# Fitting a minibinder to the UPF0235 protein GWN00_26700

Our target was GWN00_26700, a bacterial protein of the UPF0235 family, or possibly one domain of it.

Its sequence: MQKFKITNAEGGAAFQVMVTPNANTNQLIGKENDVVQIDLKVVSNHAAIDRALVAFLAEKLGLSLEKIAITAGKSVEKRVVIVMGITPEEVEERLFR

The site was a surface of β-strands with loops and charged residues around its rim, and against it lay a helical minibinder of 77 residues.

The starting binder: SEDFDEIFEEFSDEELRRLFSALFRILRRRQENGGSGPPDEEDIRELRRLVEKVLAGKPEAAEAFIALAEQILRFLQ

The binder's first helix lay over the target's Q16 and V80, its second over A14, I82 and M84, and its fourth along A69 to T71. Every structure and binding effect here was computed, not measured. Each trial changed the best binder so far, which we'll call the reference.

## Trial 1: S21→V

Let's begin in helix 2, where the binder's S21 rested against the target's N8. With valine there, the design ranked far worse. The model could not place it with confidence, leaving no new contacts to inspect. Perhaps a branched, nonpolar side chain fitted poorly beside that polar loop.

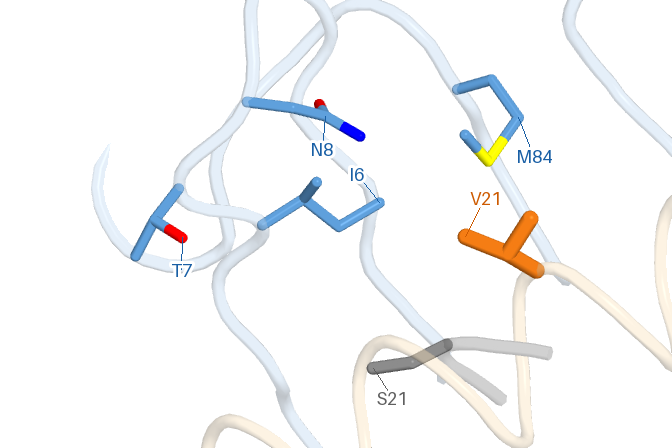
S21→V near the target's N8 and M84, with the old side chain gray, the new one orange and target residues blue. In every panel, a dashed line is a polar contact in that particular model; only those that persist from model to model count as bonds in the text.

## Trial 2: D13→Y and Q71→S

The binder's D13, in helix 2, grazed the target's Q2, while Q71, in helix 4, hydrogen-bonded to the target's T71. Changing both left the rank about the same, and the reference stayed. The tyrosine lay against the target's K5 and bonded to its backbone, but the serine gave up the bond to T71. Gains and losses may have cancelled.

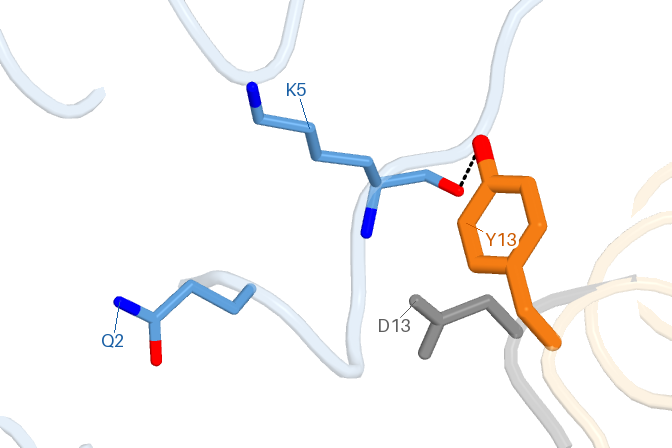
D13→Y beside the target's Q2 and K5.

## Trial 3: F4→S and F20→L

Now take two binder rings. F4, in helix 1, covered the target's T71 to G73 and V80; F20, in helix 2, met its I6, A14 and I82. Replacing both made binding far less likely, by the model, and no reliable pose emerged. Lost hydrophobic surface was the probable cause, though we can't divide the blame.

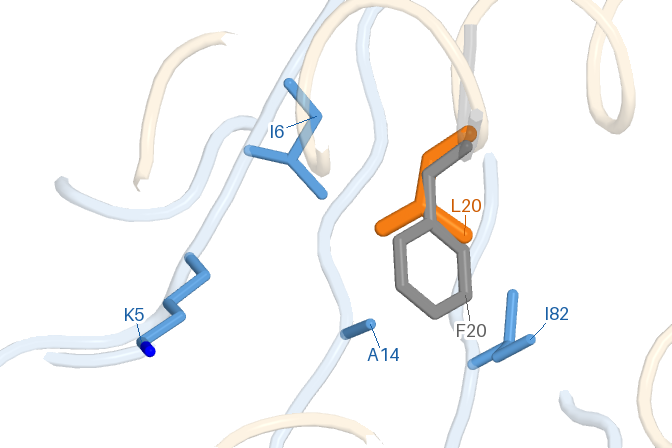
F20→L among the target's I6, A14 and I82.

## Trial 4: F8→Y

In helix 1, the binder's F8 sat on the target's Q16 and V80. Tyrosine ranked better, and Y8 entered the reference. The ring kept both partners, while the binder's D5 lost its salt bridge to the target's K78. Those contacts don't explain the gain, although a hydroxyl may suit such partly polar surroundings.

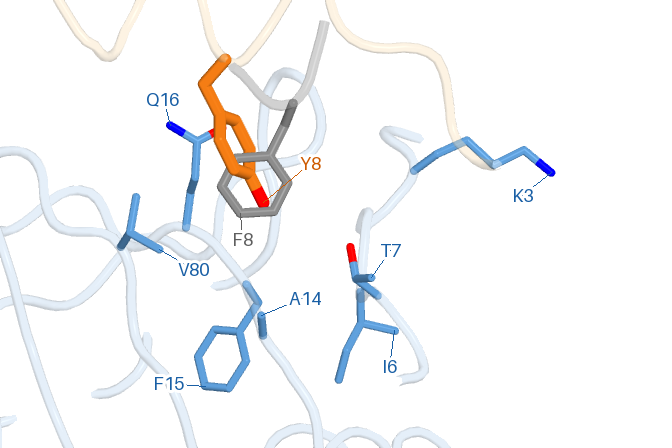
F8→Y with the target's T7, A14, Q16 and V80.

## Trial 5: E9→Q and L16→Y

Both binder residues made only glancing contact: E9, in helix 1, with the target's Q16 and K78, and L16, in helix 2, with its K5 and T7. The variant ranked lower. Glutamine found no lasting partner, and tyrosine only brushed K5. The reference's salt bridge from binder D13 to target K5 also disappeared, which may have been the cost.

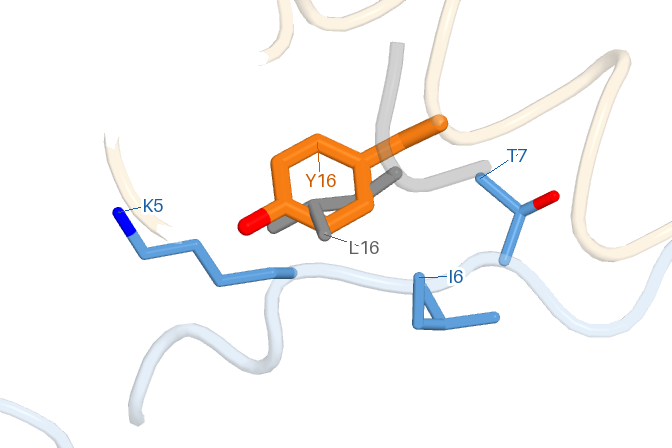
L16→Y near the target's K5, I6 and T7.

## Trial 6: D13→E

Next, the binder's D13, paired with the target's K5, grew by one carbon and kept its charge. This was predicted to weaken binding. Glutamate held no steady contact, suggesting that the salt bridge depended on length as well as charge.

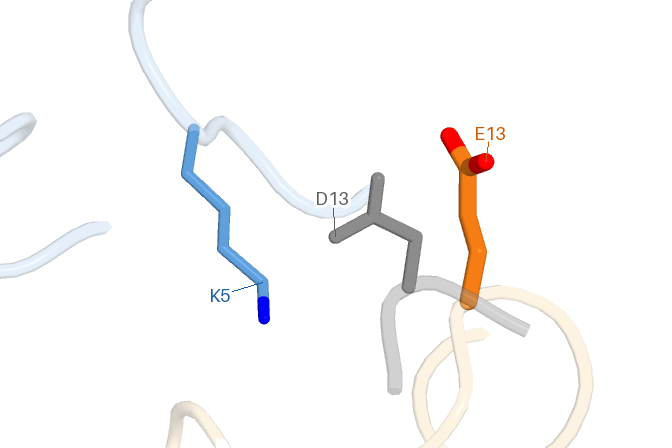
D13→E beside the target's K5.

## Trial 7: D13→S and F24→D

This trial changed the same bridging aspartate along with F24, a helix 2 ring spread over the target's A9 to A13 and I82 to M84. The design ranked worse. It docked differently, with the new aspartate hydrogen-bonded to the target's T71 and the serine skimming its N8, E10 and M84. Losing both ring and bridge plausibly undid the old arrangement.

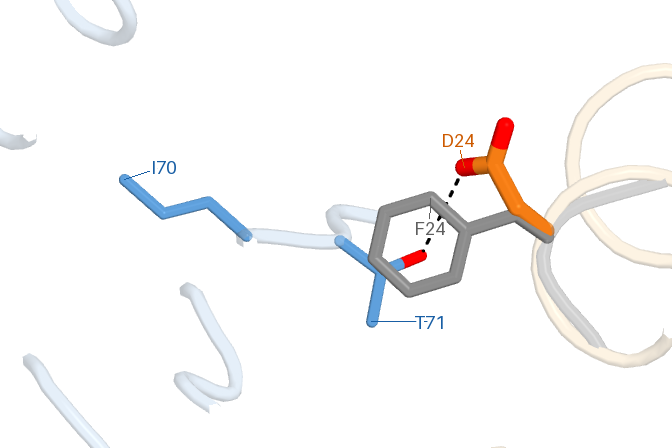
F24→D near the target's I70 and T71, with the old binder laid onto the new pose.

## Trial 8: S21→L

Back to the binder's S21, which by now lightly touched the target's N8 to E10. Leucine made the design less likely to bind, by the model. It settled on the target's M84 in a different pose. Since valine had also lost, this position seemed to prefer something small or polar.

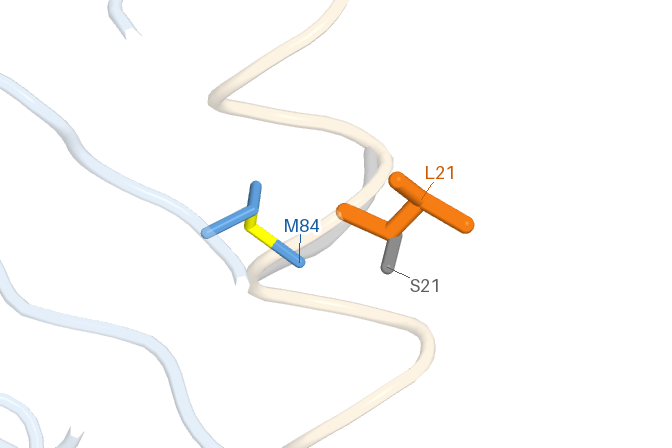
S21→L and the target's M84, with the old binder superimposed on the new pose.

## Trial 9: F75→L

Near the end of helix 4, the binder's F75 lay across the target's A69 and I70. The leucine version ranked lower. It only just reached I70, so the smaller side chain probably covered too little of that strand.

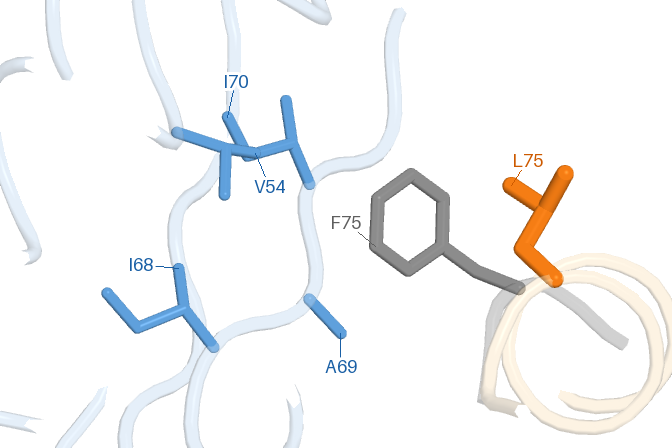
F75→L by the target's A69 and I70.

## Trial 10: Y8→T

The binder's Y8, resting on the target's Q16 and V80, became threonine. The model predicted weaker binding. Threonine made no lasting contact, and the binder shifted. Phenylalanine and tyrosine had both reached the target, so a hydroxyl on a short side chain was apparently no substitute for a ring.

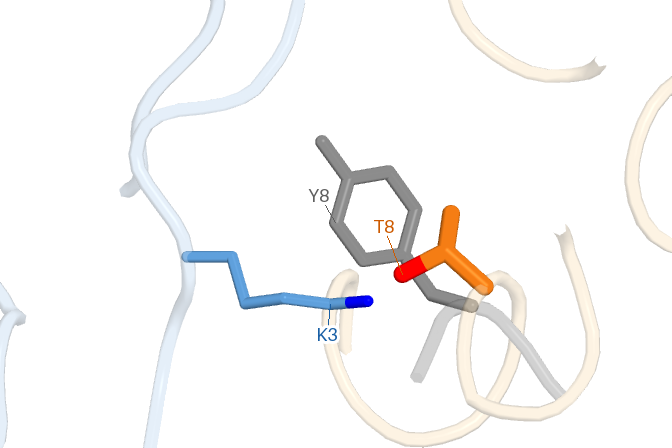
Y8→T and the target's K3, with the old binder overlaid on the new pose.

## Trial 11: D5→V and F75→Y

The binder's D5, in helix 1, only skimmed the target's Q16, S75 and K78, and its F75 still covered the target's A69 and I70. This pair of changes ranked higher, and both joined the reference.

Valine nestled against the target's T71 to G73 and K78 to V80, while tyrosine kept A69. The binder's E6 also gained a salt bridge to the target's K78 and hydrogen bonds to the backbone of its K74 and S75. A closer fit of helix 1 looks the likely reason, but neither change was tested alone.

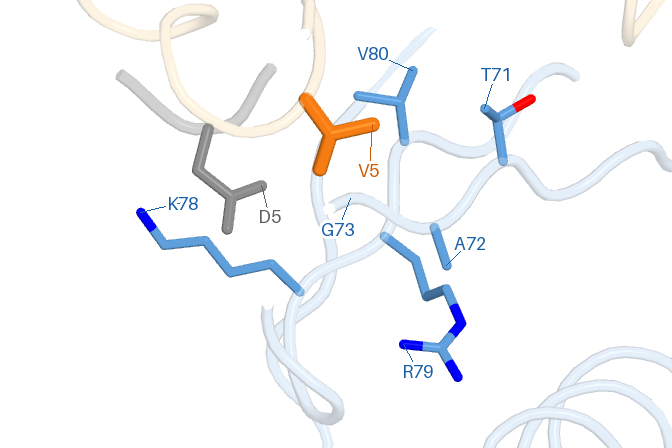
D5→V among the target's T71 to G73 and K78 to V80, with the old binder laid onto the new pose.

## Trial 12: F24→Y

Here a hydroxyl was added to the binder's F24, which spanned the target's A9 to G12 and I82 to M84. The result ranked worse. Tyrosine kept most of those partners but lost I82 and V83. Presumably this snug spot had little room for a polar group.

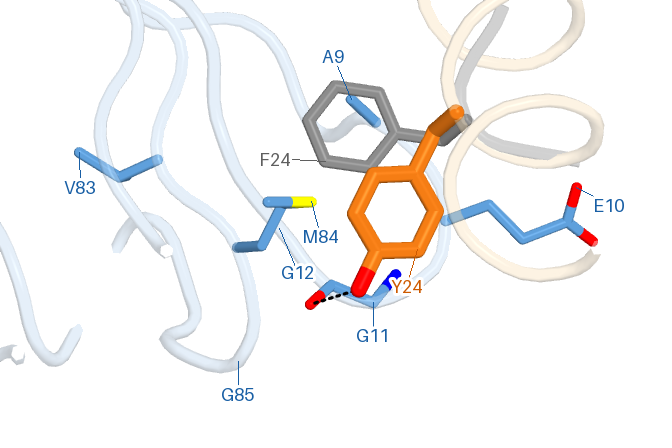
F24→Y with the target's A9 to G12, V83 and M84.

## Trial 13: L76→M

Just past helix 4, the binder's L76 leaned on the target's E66 and A69. Methionine ranked lower, even though it reached the target's K67, I68, A69 and M84. Elsewhere, the binder's E6 lost its hydrogen bonds to the target's backbone, which may have outweighed the wider packing.

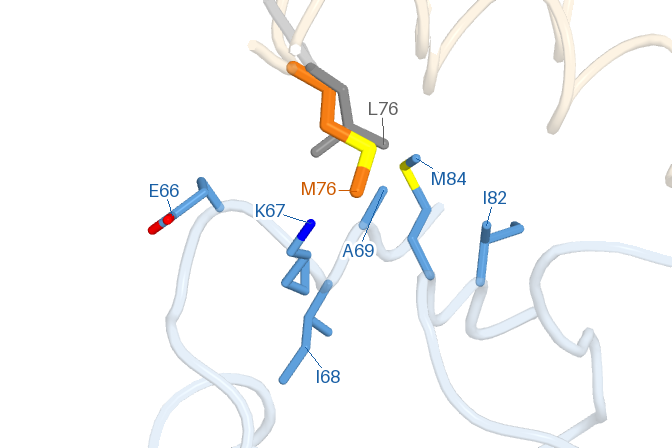
L76→M near the target's E66 to A69 and M84.

## Trial 14: L68→F

The binder's L68, in helix 4, touched the target's T71 and V80. Phenylalanine left predicted binding essentially unchanged, so leucine stayed. The ring met the same partners, and its extra bulk seemed to add nothing.

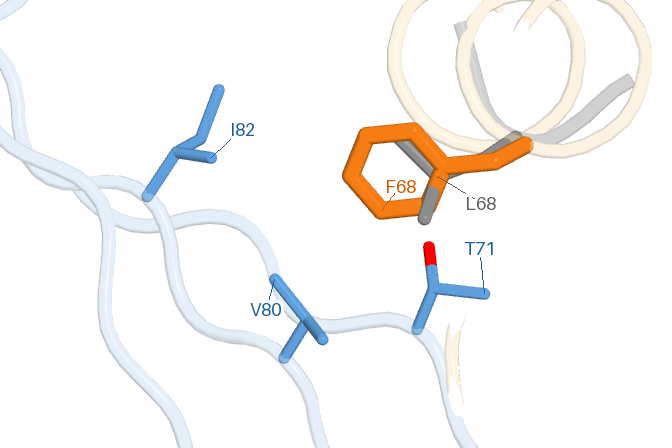
L68→F facing the target's T71, V80 and I82.

## Trial 15: E2→V

At the binder's N-terminus, E2 had no regular partner on the target. With valine, binding was less likely, by the model. Valine found no partner either, but the binder's E6 lost its bond to the target's K74, and its R25 lost a salt bridge to the target's E10. The effect was presumably indirect, by a route the contacts don't reveal.

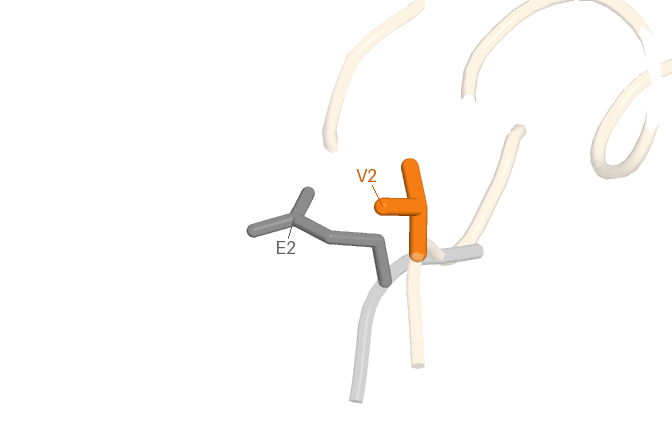
E2→V, with no target residue close enough to draw.

## Trial 16: I72→V and L76→M

The binder's I72, in helix 4, pressed on the target's I82, and its L76 on the target's E66 and A69. Together these changes were predicted to strengthen binding, and the variant became the reference.

Valine only grazed the target's A69 and I82, while methionine again reached its K67 to A69 and M84. Remember that methionine alone had lost against the same reference. So valine made the difference, at least in its company, perhaps by letting the helix settle more comfortably.

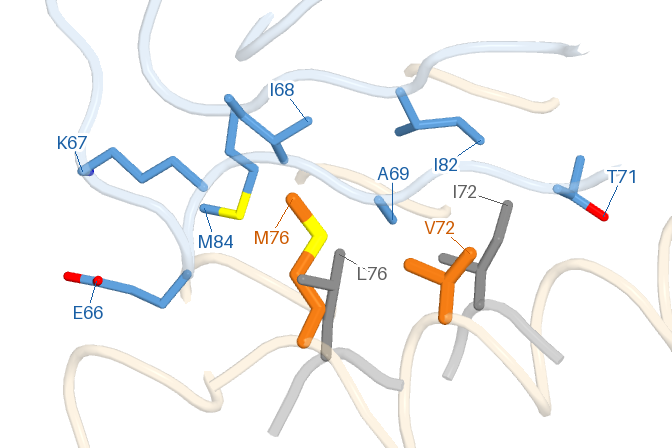
I72→V and L76→M with the target's K67 to A69, I82 and M84.

## Trial 17: F20→L and L27→P

In helix 2, the binder's F20 lay on the target's A14 and I82, and its L27 on the target's M84. The double change ranked far lower and was dropped. Leucine met the target's T7 instead, while proline still touched M84. Proline tends to disrupt helices, so backbone strain, the missing ring or both could have been responsible.

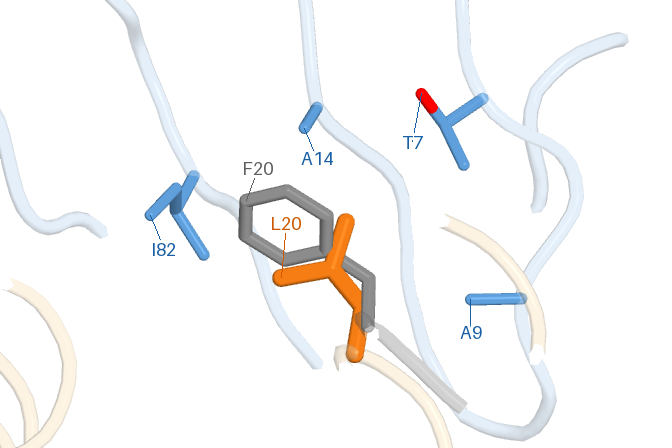
F20→L among the target's T7, A14 and I82.

## What this target wants from a binder

The best design came from trial 16 and carried D5→V, F8→Y, I72→V, F75→Y and L76→M. It ranked far better than the start, with a confidently predicted interface.

Its sequence: SEDFVEIYEEFSDEELRRLFSALFRILRRRQENGGSGPPDEEDIRELRRLVEKVLAGKPEAAEAFIALAEQVLRYMQ

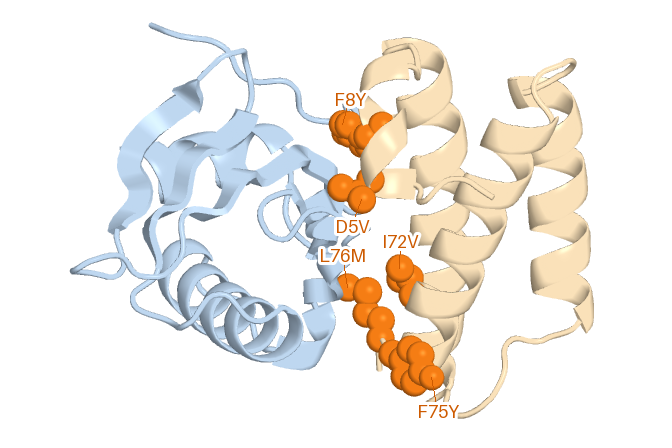
The final complex, with the target pale blue, the binder pale orange and side chains that differ from the start as orange spheres.

So what should we take away? The predictions favored aromatic rings at the heart of the interface: binder Y8 on the target's Q16 and V80, with a hydrogen bond to its A14 backbone, and binder F24 between the target's A9 to A13 and I82. Binder F20, on the target's A14 and I82, probably belonged with them, though it was only changed in pairs.

Around that core, they favored a compact, nonpolar binder V5 together with Y75, and a flexible M76 when accompanied by the smaller V72. At the rim, the binder's acidic D13 and E6 paired with the target's K5 and K78, and its small S21 bonded to the backbone of the target's E10.

On the binder, the predictions argued against larger nonpolar residues at 21, smaller nonaromatic ones at 8 or 75, polar groups at 24, a longer acid at 13 and probably proline in helix 2.